Engineer: The target is a response regulator receiver from Alphaproteobacteria: MPKKVMIVEDNELNMKLFRDLVEVSGYETVLTRSGLNVLELAREHKPNLILMDIQLPEISGLDITKQLKADRSLCSIPVIAVTAFAMKGDEEQMRQGGCEDYMSKPISITHFTSIIKRFLE

The starting nanobody is: QVQLVESGGGLVQAGGSLRLSCAASGRTLFLKTMGWFRQAPGKEREIVGAISLGDGETYYADSVRGRVTISRDYAQNTVYLQMNSLKPEDTAVYYCAANNFGDLYWMRREGMIRYWGQGTQVTVSS

Modelled complex:
């Protein structure tokens, strides 16, 4: 089975971009525009990587990540933060929240591809 | 999906006090932090202080430390800014802000603020 990448992103244009890049790279996708069902979807689909938009409308992507890392069955799934802001202190806050790495918007295709391959291959 | 409404602004003499309030309505269940920013004429908007809606932890900017207190009404998702010993330098538009991040660090990152109020004018006369 191809590796699976879950994409948590509420913006439709960003979601399309991320999905296209993941699928062109040869991986399957699990998509959600809401943070509220991430744990349920992760249990059901068992993704190998989660791309997590930090700014979601209801529950923050950092709080979701903390929930994932507190769950024994899900804590091994690497989480990559996707954020519009990547100031020096922001990276440390994301790492303390459980994120394995981050990507800043606007997304570089080369950088995006490099990061997802590092965690999947 | 969250509206923030400020009230309590106005004209006050130097040395006086003023209490601002901010009522949050709408889909407020996920709000974790709230706070206050201000923007003086010709200046960048700056944080005044913030409070965690979970445990009540507070942060205050150095420029107002000791002169302001942020408190909340647990029943109403309302946050207050009590300002004392006001100076003409405190003249600004004061904005309520709210976020769904629990750590107050993110309230100090203006670009990460999820919800803003319309602002209320505070004018301190000399």
């Amino acid at each position: 089975m191809p590796k699976k990448v879950m994409i948590v992103e509420d913006n439709e244009l960003n979601m399309k971009l991320f999905r296209d890049l993941v699928e062109v790279s040869g991986y399957e996708t699990v998509l959600t525009r809401s943070g509220l069902n991430v744990l349920e979807l992760a249990r059901e689909h068992k993704p190998n990587l989660i791309l997590m938009d930090i700014q979601l409308p209801e529950i923050s992507g950092l709080d979701i990540t903390k929930q994932l890392k507190a769950d024994r069955s899900l804590c091994s799934i690497p989480v990559i933060a996707v954020t519009a802001f990547a100031m020096k202190g922001d990276e440390e806050q994301m790492r303390q929240g459980g994120c394995e790495d981050y990507m800043s918007k606007p997304i570089s295709i080369t950088h995006f591809t490099s990061i997802i391959k590092r965690f999947l291959e | 999906q969250v509206q923030l409404v400020e009230s309590g602004g106005g004209l006050v003499q130097a040395g006086g006090s003023l209490r601002l309030s901010c009522a949050a309505s709408g889909r407020t269940l996920f709000l974790k932090t709230m706070g206050w920013f201000r923007q003086a004429p010709g200046k960048e908007r700056e944080i005044v202080g913030a409070i965690s809606l979970g445990d009540g932890e507070t942060y205050y900017a150095d420029s107002v430390r000791g002169r302001v207190t942020i408190s909340r009404d647990y029943a109403q998702n309302t946050v207050y800014l009590q300002m004392n010993s006001l100076k003409p330098e405190d003249t600004a538009v004061y904005y309520c802000a709210a976020n769904n991040f629990g750590d107050l660090y993110w309230m100090r990152r203006e670009g990460m603020i999820r919800y803003w109020g319309q602002g209320t004018q505070v004018t301190v006369s000399s």

What is the site like?

Analyst: It includes a target loop from Ile54 to Ser60, with helical residues such as Leu62, Asp63, Asp90 and Gln93, so it mixes hydrophobic, polar and acidic side chains. Numbering is sequential along each chain, with no antibody scheme. All structures and binding effects here are computed, not measured.

Engineer: The first trial makes R109Q and R114M in the binder's CDR3. What happens?

Analyst: The starting design has no reliable pose, so neither arginine has assignable contacts. The pair is predicted to be damaging. The pose stays uncertain, leaving the cause unknown.

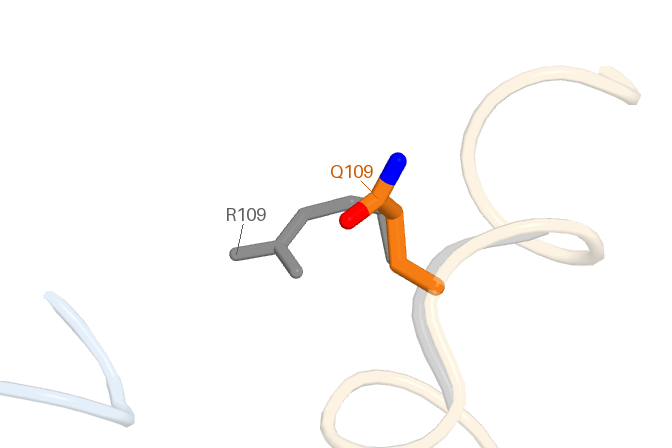
R109Q, with the old binder overlaid on the new pose, the old side chain gray and the new orange; target residues, otherwise blue, are too distant to draw. Only one of the repeated predictions is pictured each time, with dashes for its possible hydrogen bonds; the description keeps to bonds found in a majority of the models.

Engineer: What about K32N in CDR1 with M112F in CDR3?

Analyst: This variant is expected to be a weaker binder than the start. It has no dependable placement either, and neither mutation can be blamed individually.

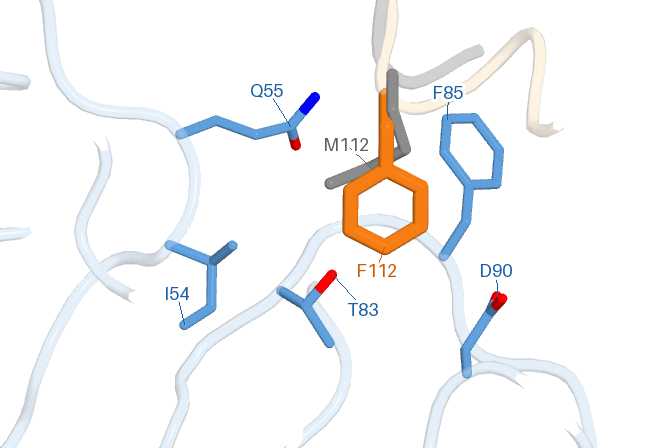
M112F with target Ile54, Gln55 and Phe85.

Engineer: And N100S alone, in CDR3?

Analyst: It is predicted to be damaging, again without trustworthy contacts to explain why.

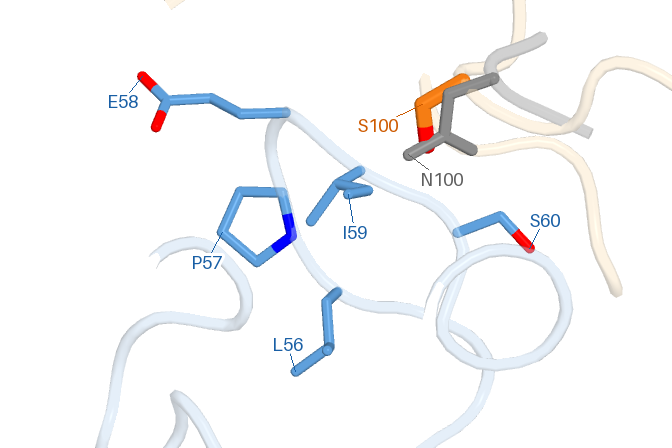
N100S with target Leu56 through Ser60.

Engineer: How do Y105L and R109F fare, also in CDR3?

Analyst: They are predicted to destabilize the complex, and the pose remains unresolved. The start is still the best design so far.

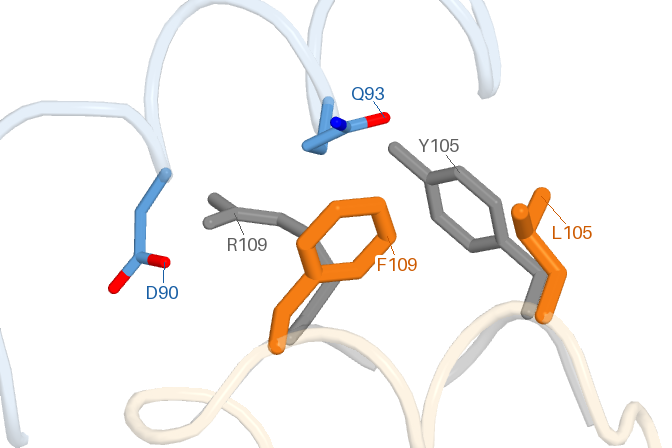
Y105L and R109F with target Asp90 and Gln93, the old binder overlaid on the new pose.

Engineer: Next come F30Y in CDR1 and G102S in CDR3, each introducing a hydroxyl.

Analyst: Together they are predicted to stabilize the complex greatly, and both are carried forward. Binder Tyr30 rests against target Leu36, Glu58 and Ile59, while binder Ser102 hydrogen-bonds to target Asp63 through both backbone and side chain. Paired donors suit a carboxylate and may anchor the loop, though neither mutation's share is isolated.

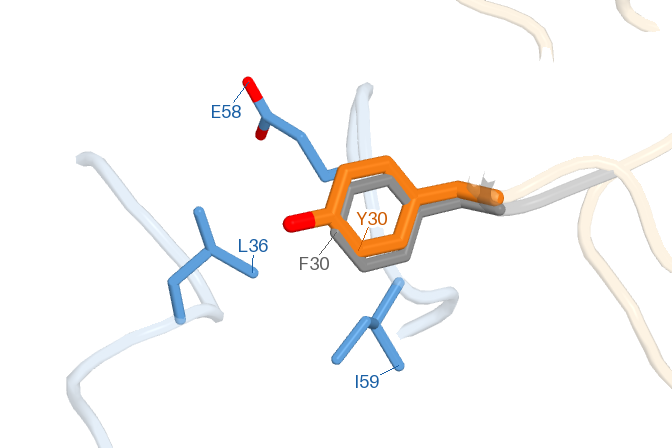
F30Y with target Leu36, Glu58 and Ile59.

Engineer: On that design, what do F101Y and R114K do in CDR3?

Analyst: Binder Phe101 lies against target Ile54, Gln55, Ser60 and Leu62, and binder Arg114 against target Pro57. The variant is expected to be a weaker binder and is dropped. The lysine keeps the Pro57 contact. The tyrosine hydrogen-bonds to the target's Ile54 backbone but packs only against Ser60 and Leu62. Elsewhere, binder Asp103 gains a hydrogen bond to target Gln93, and binder Tyr105 leaves target Gly89. The new bonds may not repay the lost packing.

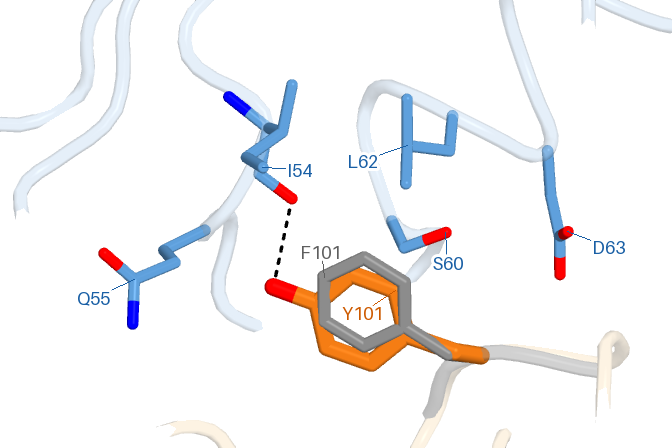
F101Y with target Ile54, Gln55, Ser60 and Leu62.

Engineer: What about F101I with Y105N?

Analyst: Besides the phenylalanine, this replaces binder Tyr105, which contacts target Gly89, Asp90 and Gln93 and hydrogen-bonds to Asp90's backbone and side chain. The pair is predicted to be severely damaging. No reliable pose remains, perhaps because two broad aromatic surfaces disappear together.

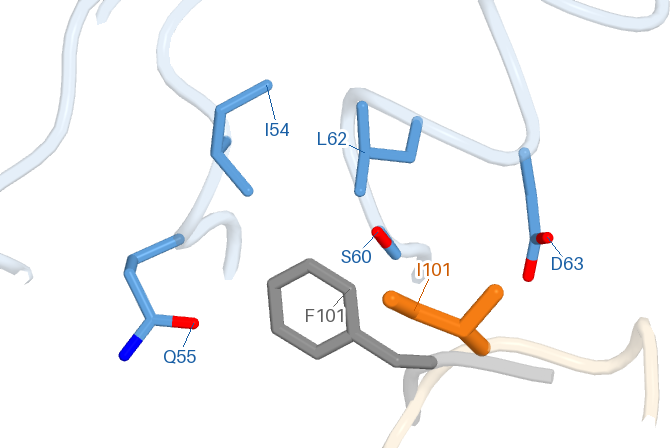
F101I with target Ile54, Gln55, Ser60 and Leu62.

Engineer: The next trial combines E57S in CDR2 with M112F.

Analyst: Binder Glu57 has no consistent target contact, while binder Met112 touches target Ile54 and Gln55. The pair is predicted to be advantageous and gives the best design so far. The serine has no steady partner either, the phenylalanine keeps the methionine's partners, and binder Trp106 trades target Met94 for Ile54. A rigid ring may pack better here, or removing a negative charge may suit the acidic site. M112F was also in an unfavorable pair earlier, so it cannot simply take the credit.

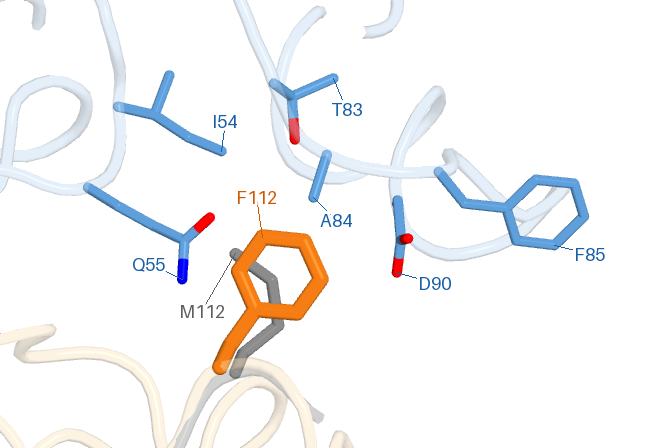
M112F with target Ile54, Gln55 and Phe85.

Engineer: What happens with Y30R and S102R?

Analyst: These replace the ring lying on target Leu36, Glu58 and Ile59 and the serine bonded to target Asp63. They are predicted to destabilize the complex greatly. The binder can no longer be placed with confidence, suggesting that positive charge near these acids cannot substitute for fit.

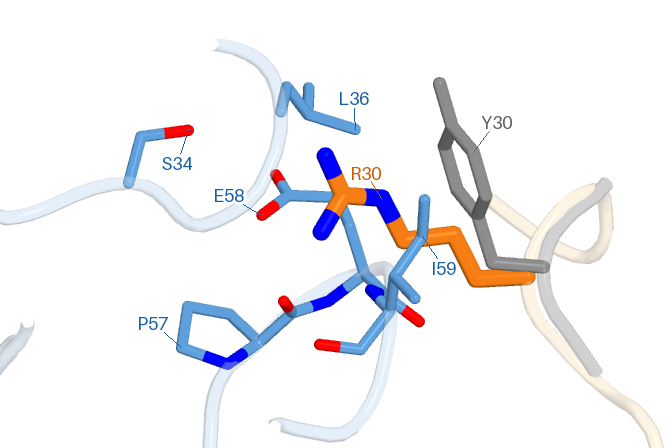
Y30R overlaid on the earlier design's pose, with target Leu36, Glu58 and Ile59.

Engineer: And K32P with S52N, the latter in CDR2?

Analyst: Binder Lys32 only grazes target Asp63, and binder Ser52 has no lasting contact. The pair is predicted to be tolerated, with little change, and is not kept. The replacements stay just as peripheral. Binder Asn100 gains backbone hydrogen bonds with target Ser60, without evident benefit.

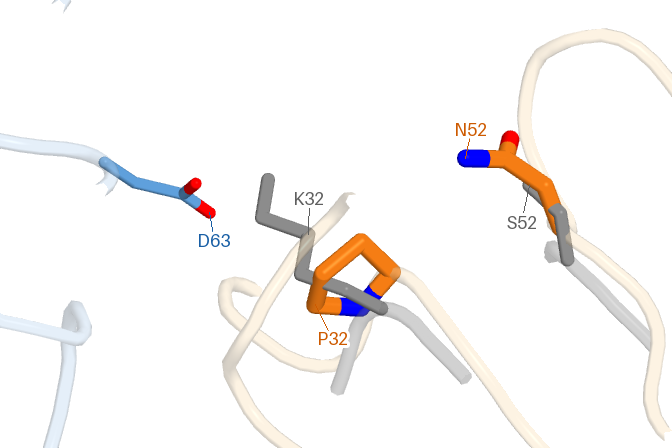
K32P and S52N with target Asp63.

Engineer: What does Y105N do by itself?

Analyst: It removes the tyrosine spanning target Gly89, Asp90 and Gln93. The variant is expected to be a far weaker binder, and its pose becomes uncertain even with binder Phe101 intact. Asparagine can hydrogen-bond, but is probably too short to reproduce the tyrosine's reach and packing.

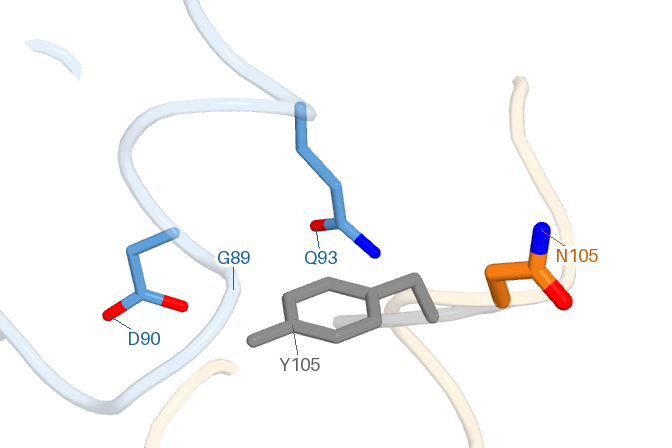
Y105N with target Gly89, Asp90 and Gln93.

Engineer: How about W106L and G111S in CDR3?

Analyst: Binder Trp106 sits against target Ile54, Leu62, Asp90 and Gln93, while binder Gly111 just brushes target Gln55. The pair is predicted to be highly damaging, leaving no dependable pose. Leucine may be too small to bridge those residues, though replacing glycine could also strain the loop.

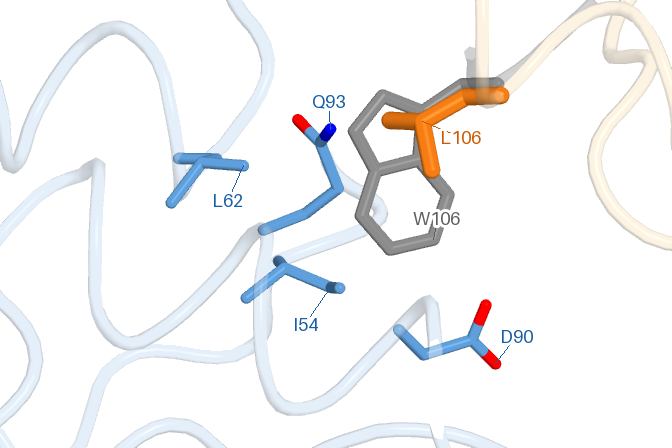
W106L overlaid on the earlier design's pose, with target Ile54, Leu62, Asp90 and Gln93.

Engineer: And L31I in CDR1?

Analyst: Binder Leu31 makes no steady target contact. The mutation is predicted to be about neutral and is not adopted. Isoleucine does not engage the target either, which may explain the indifference, although binder Arg114 gains a hydrogen bond to the target's Pro57 backbone.

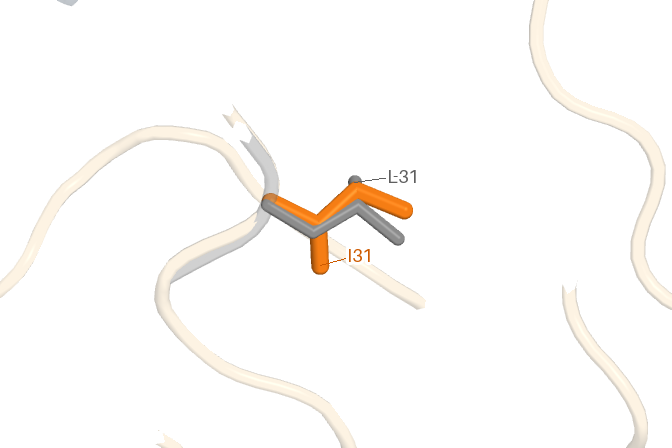
L31I, with no target residue near enough to draw.

Engineer: What about F101M alone?

Analyst: The phenylalanine contacts target Ile54, Gln55, Ser60 and Leu62. Methionine is predicted to destabilize the complex sharply, and of those it keeps only Ser60 and Leu62. Binder Ser102 also loses its backbone bond to target Asp63, and binder Trp106 loses target Ile54. The ring probably braces its neighbors in a way a flexible chain cannot.

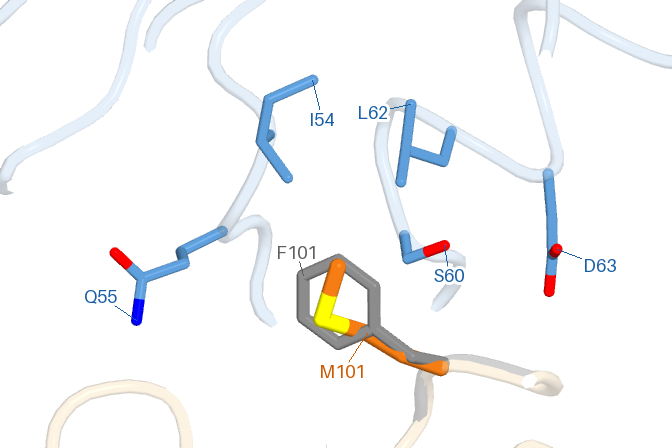
F101M with target Ile54, Gln55, Ser60 and Leu62.

Engineer: Suppose K32P comes without S52N.

Analyst: Again, the lysine only skims target Asp63. This mutation is predicted to stabilize the complex and is carried forward. Proline hardly touches the target, but binder Tyr30 leaves target Leu36 and Glu58 to pack against and hydrogen-bond with Asp63. Binder Asn100 gains packing against target Ile59 and loses a bond to the Glu58 backbone. Proline may act by shaping CDR1, a benefit that S52N perhaps offset earlier.

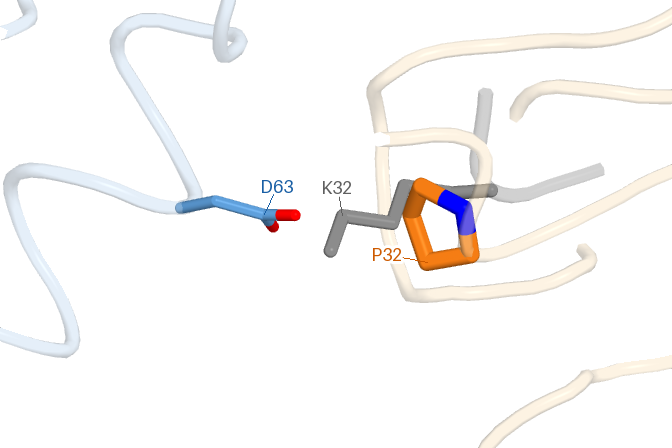
K32P with target Asp63.

Engineer: What do W106Y and F112M do?

Analyst: The tryptophan touches target Ile54, Leu62, Asp90 and Gln93, and the phenylalanine target Ile54 and Gln55. The variant is expected to be a much weaker binder. Tyrosine retains only target Leu62 and Gln93, and methionine meets target Gln55 and Phe85, so both lose Ile54. Binder Arg109 also loses its bond to the target's Phe85 backbone and its packing against Asp90. The smaller side chains probably underfill this patch, but their effects cannot be separated.

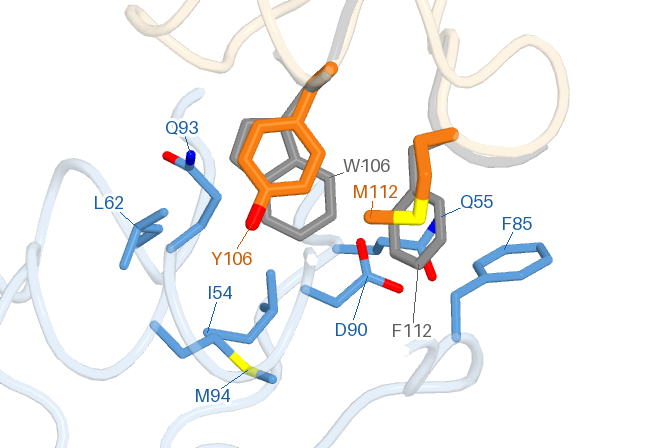
W106Y and F112M with target Ile54, Gln55, Leu62, Phe85, Asp90 and Gln93.

Engineer: Which design is best overall?

Analyst: The one carrying F30Y, K32P, E57S, G102S and M112F. It has a confidently modelled interface and is expected to be a far stronger binder than the start: QVQLVESGGGLVQAGGSLRLSCAASGRTLYLPTMGWFRQAPGKEREIVGAISLGDGSTYYADSVRGRVTISRDYAQNTVYLQMNSLKPEDTAVYYCAANNFSDLYWMRREGFIRYWGQGTQVTVSS

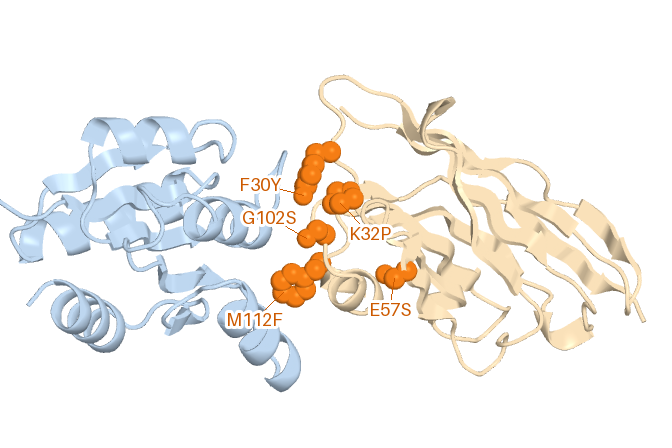
The whole final complex, target pale blue and binder pale orange, with side chains that differ from the start as orange spheres.

Engineer: So what does this target want from a binder?

Analyst: The predictions favor an aromatic CDR3. Binder Phe101, Trp106 and Phe112 gather around target Ile54, while binder Tyr105 packs against and hydrogen-bonds to target Asp90. Single mutations support Phe101 and Tyr105 most directly.

They also favor hydroxyls at binder positions 30 and 102, both bonding to target Asp63, with proline at binder position 32. In the final model, binder Ser102 also bonds to target Lys66, binder Asn100 and Arg114 hold the target loop's backbone, and binder Arg109 forms a salt bridge with target Asp90.

They disfavor shrinking the CDR3 aromatics, trading their packing for extra hydrogen bonds, or putting arginines at binder positions 30 and 102 together.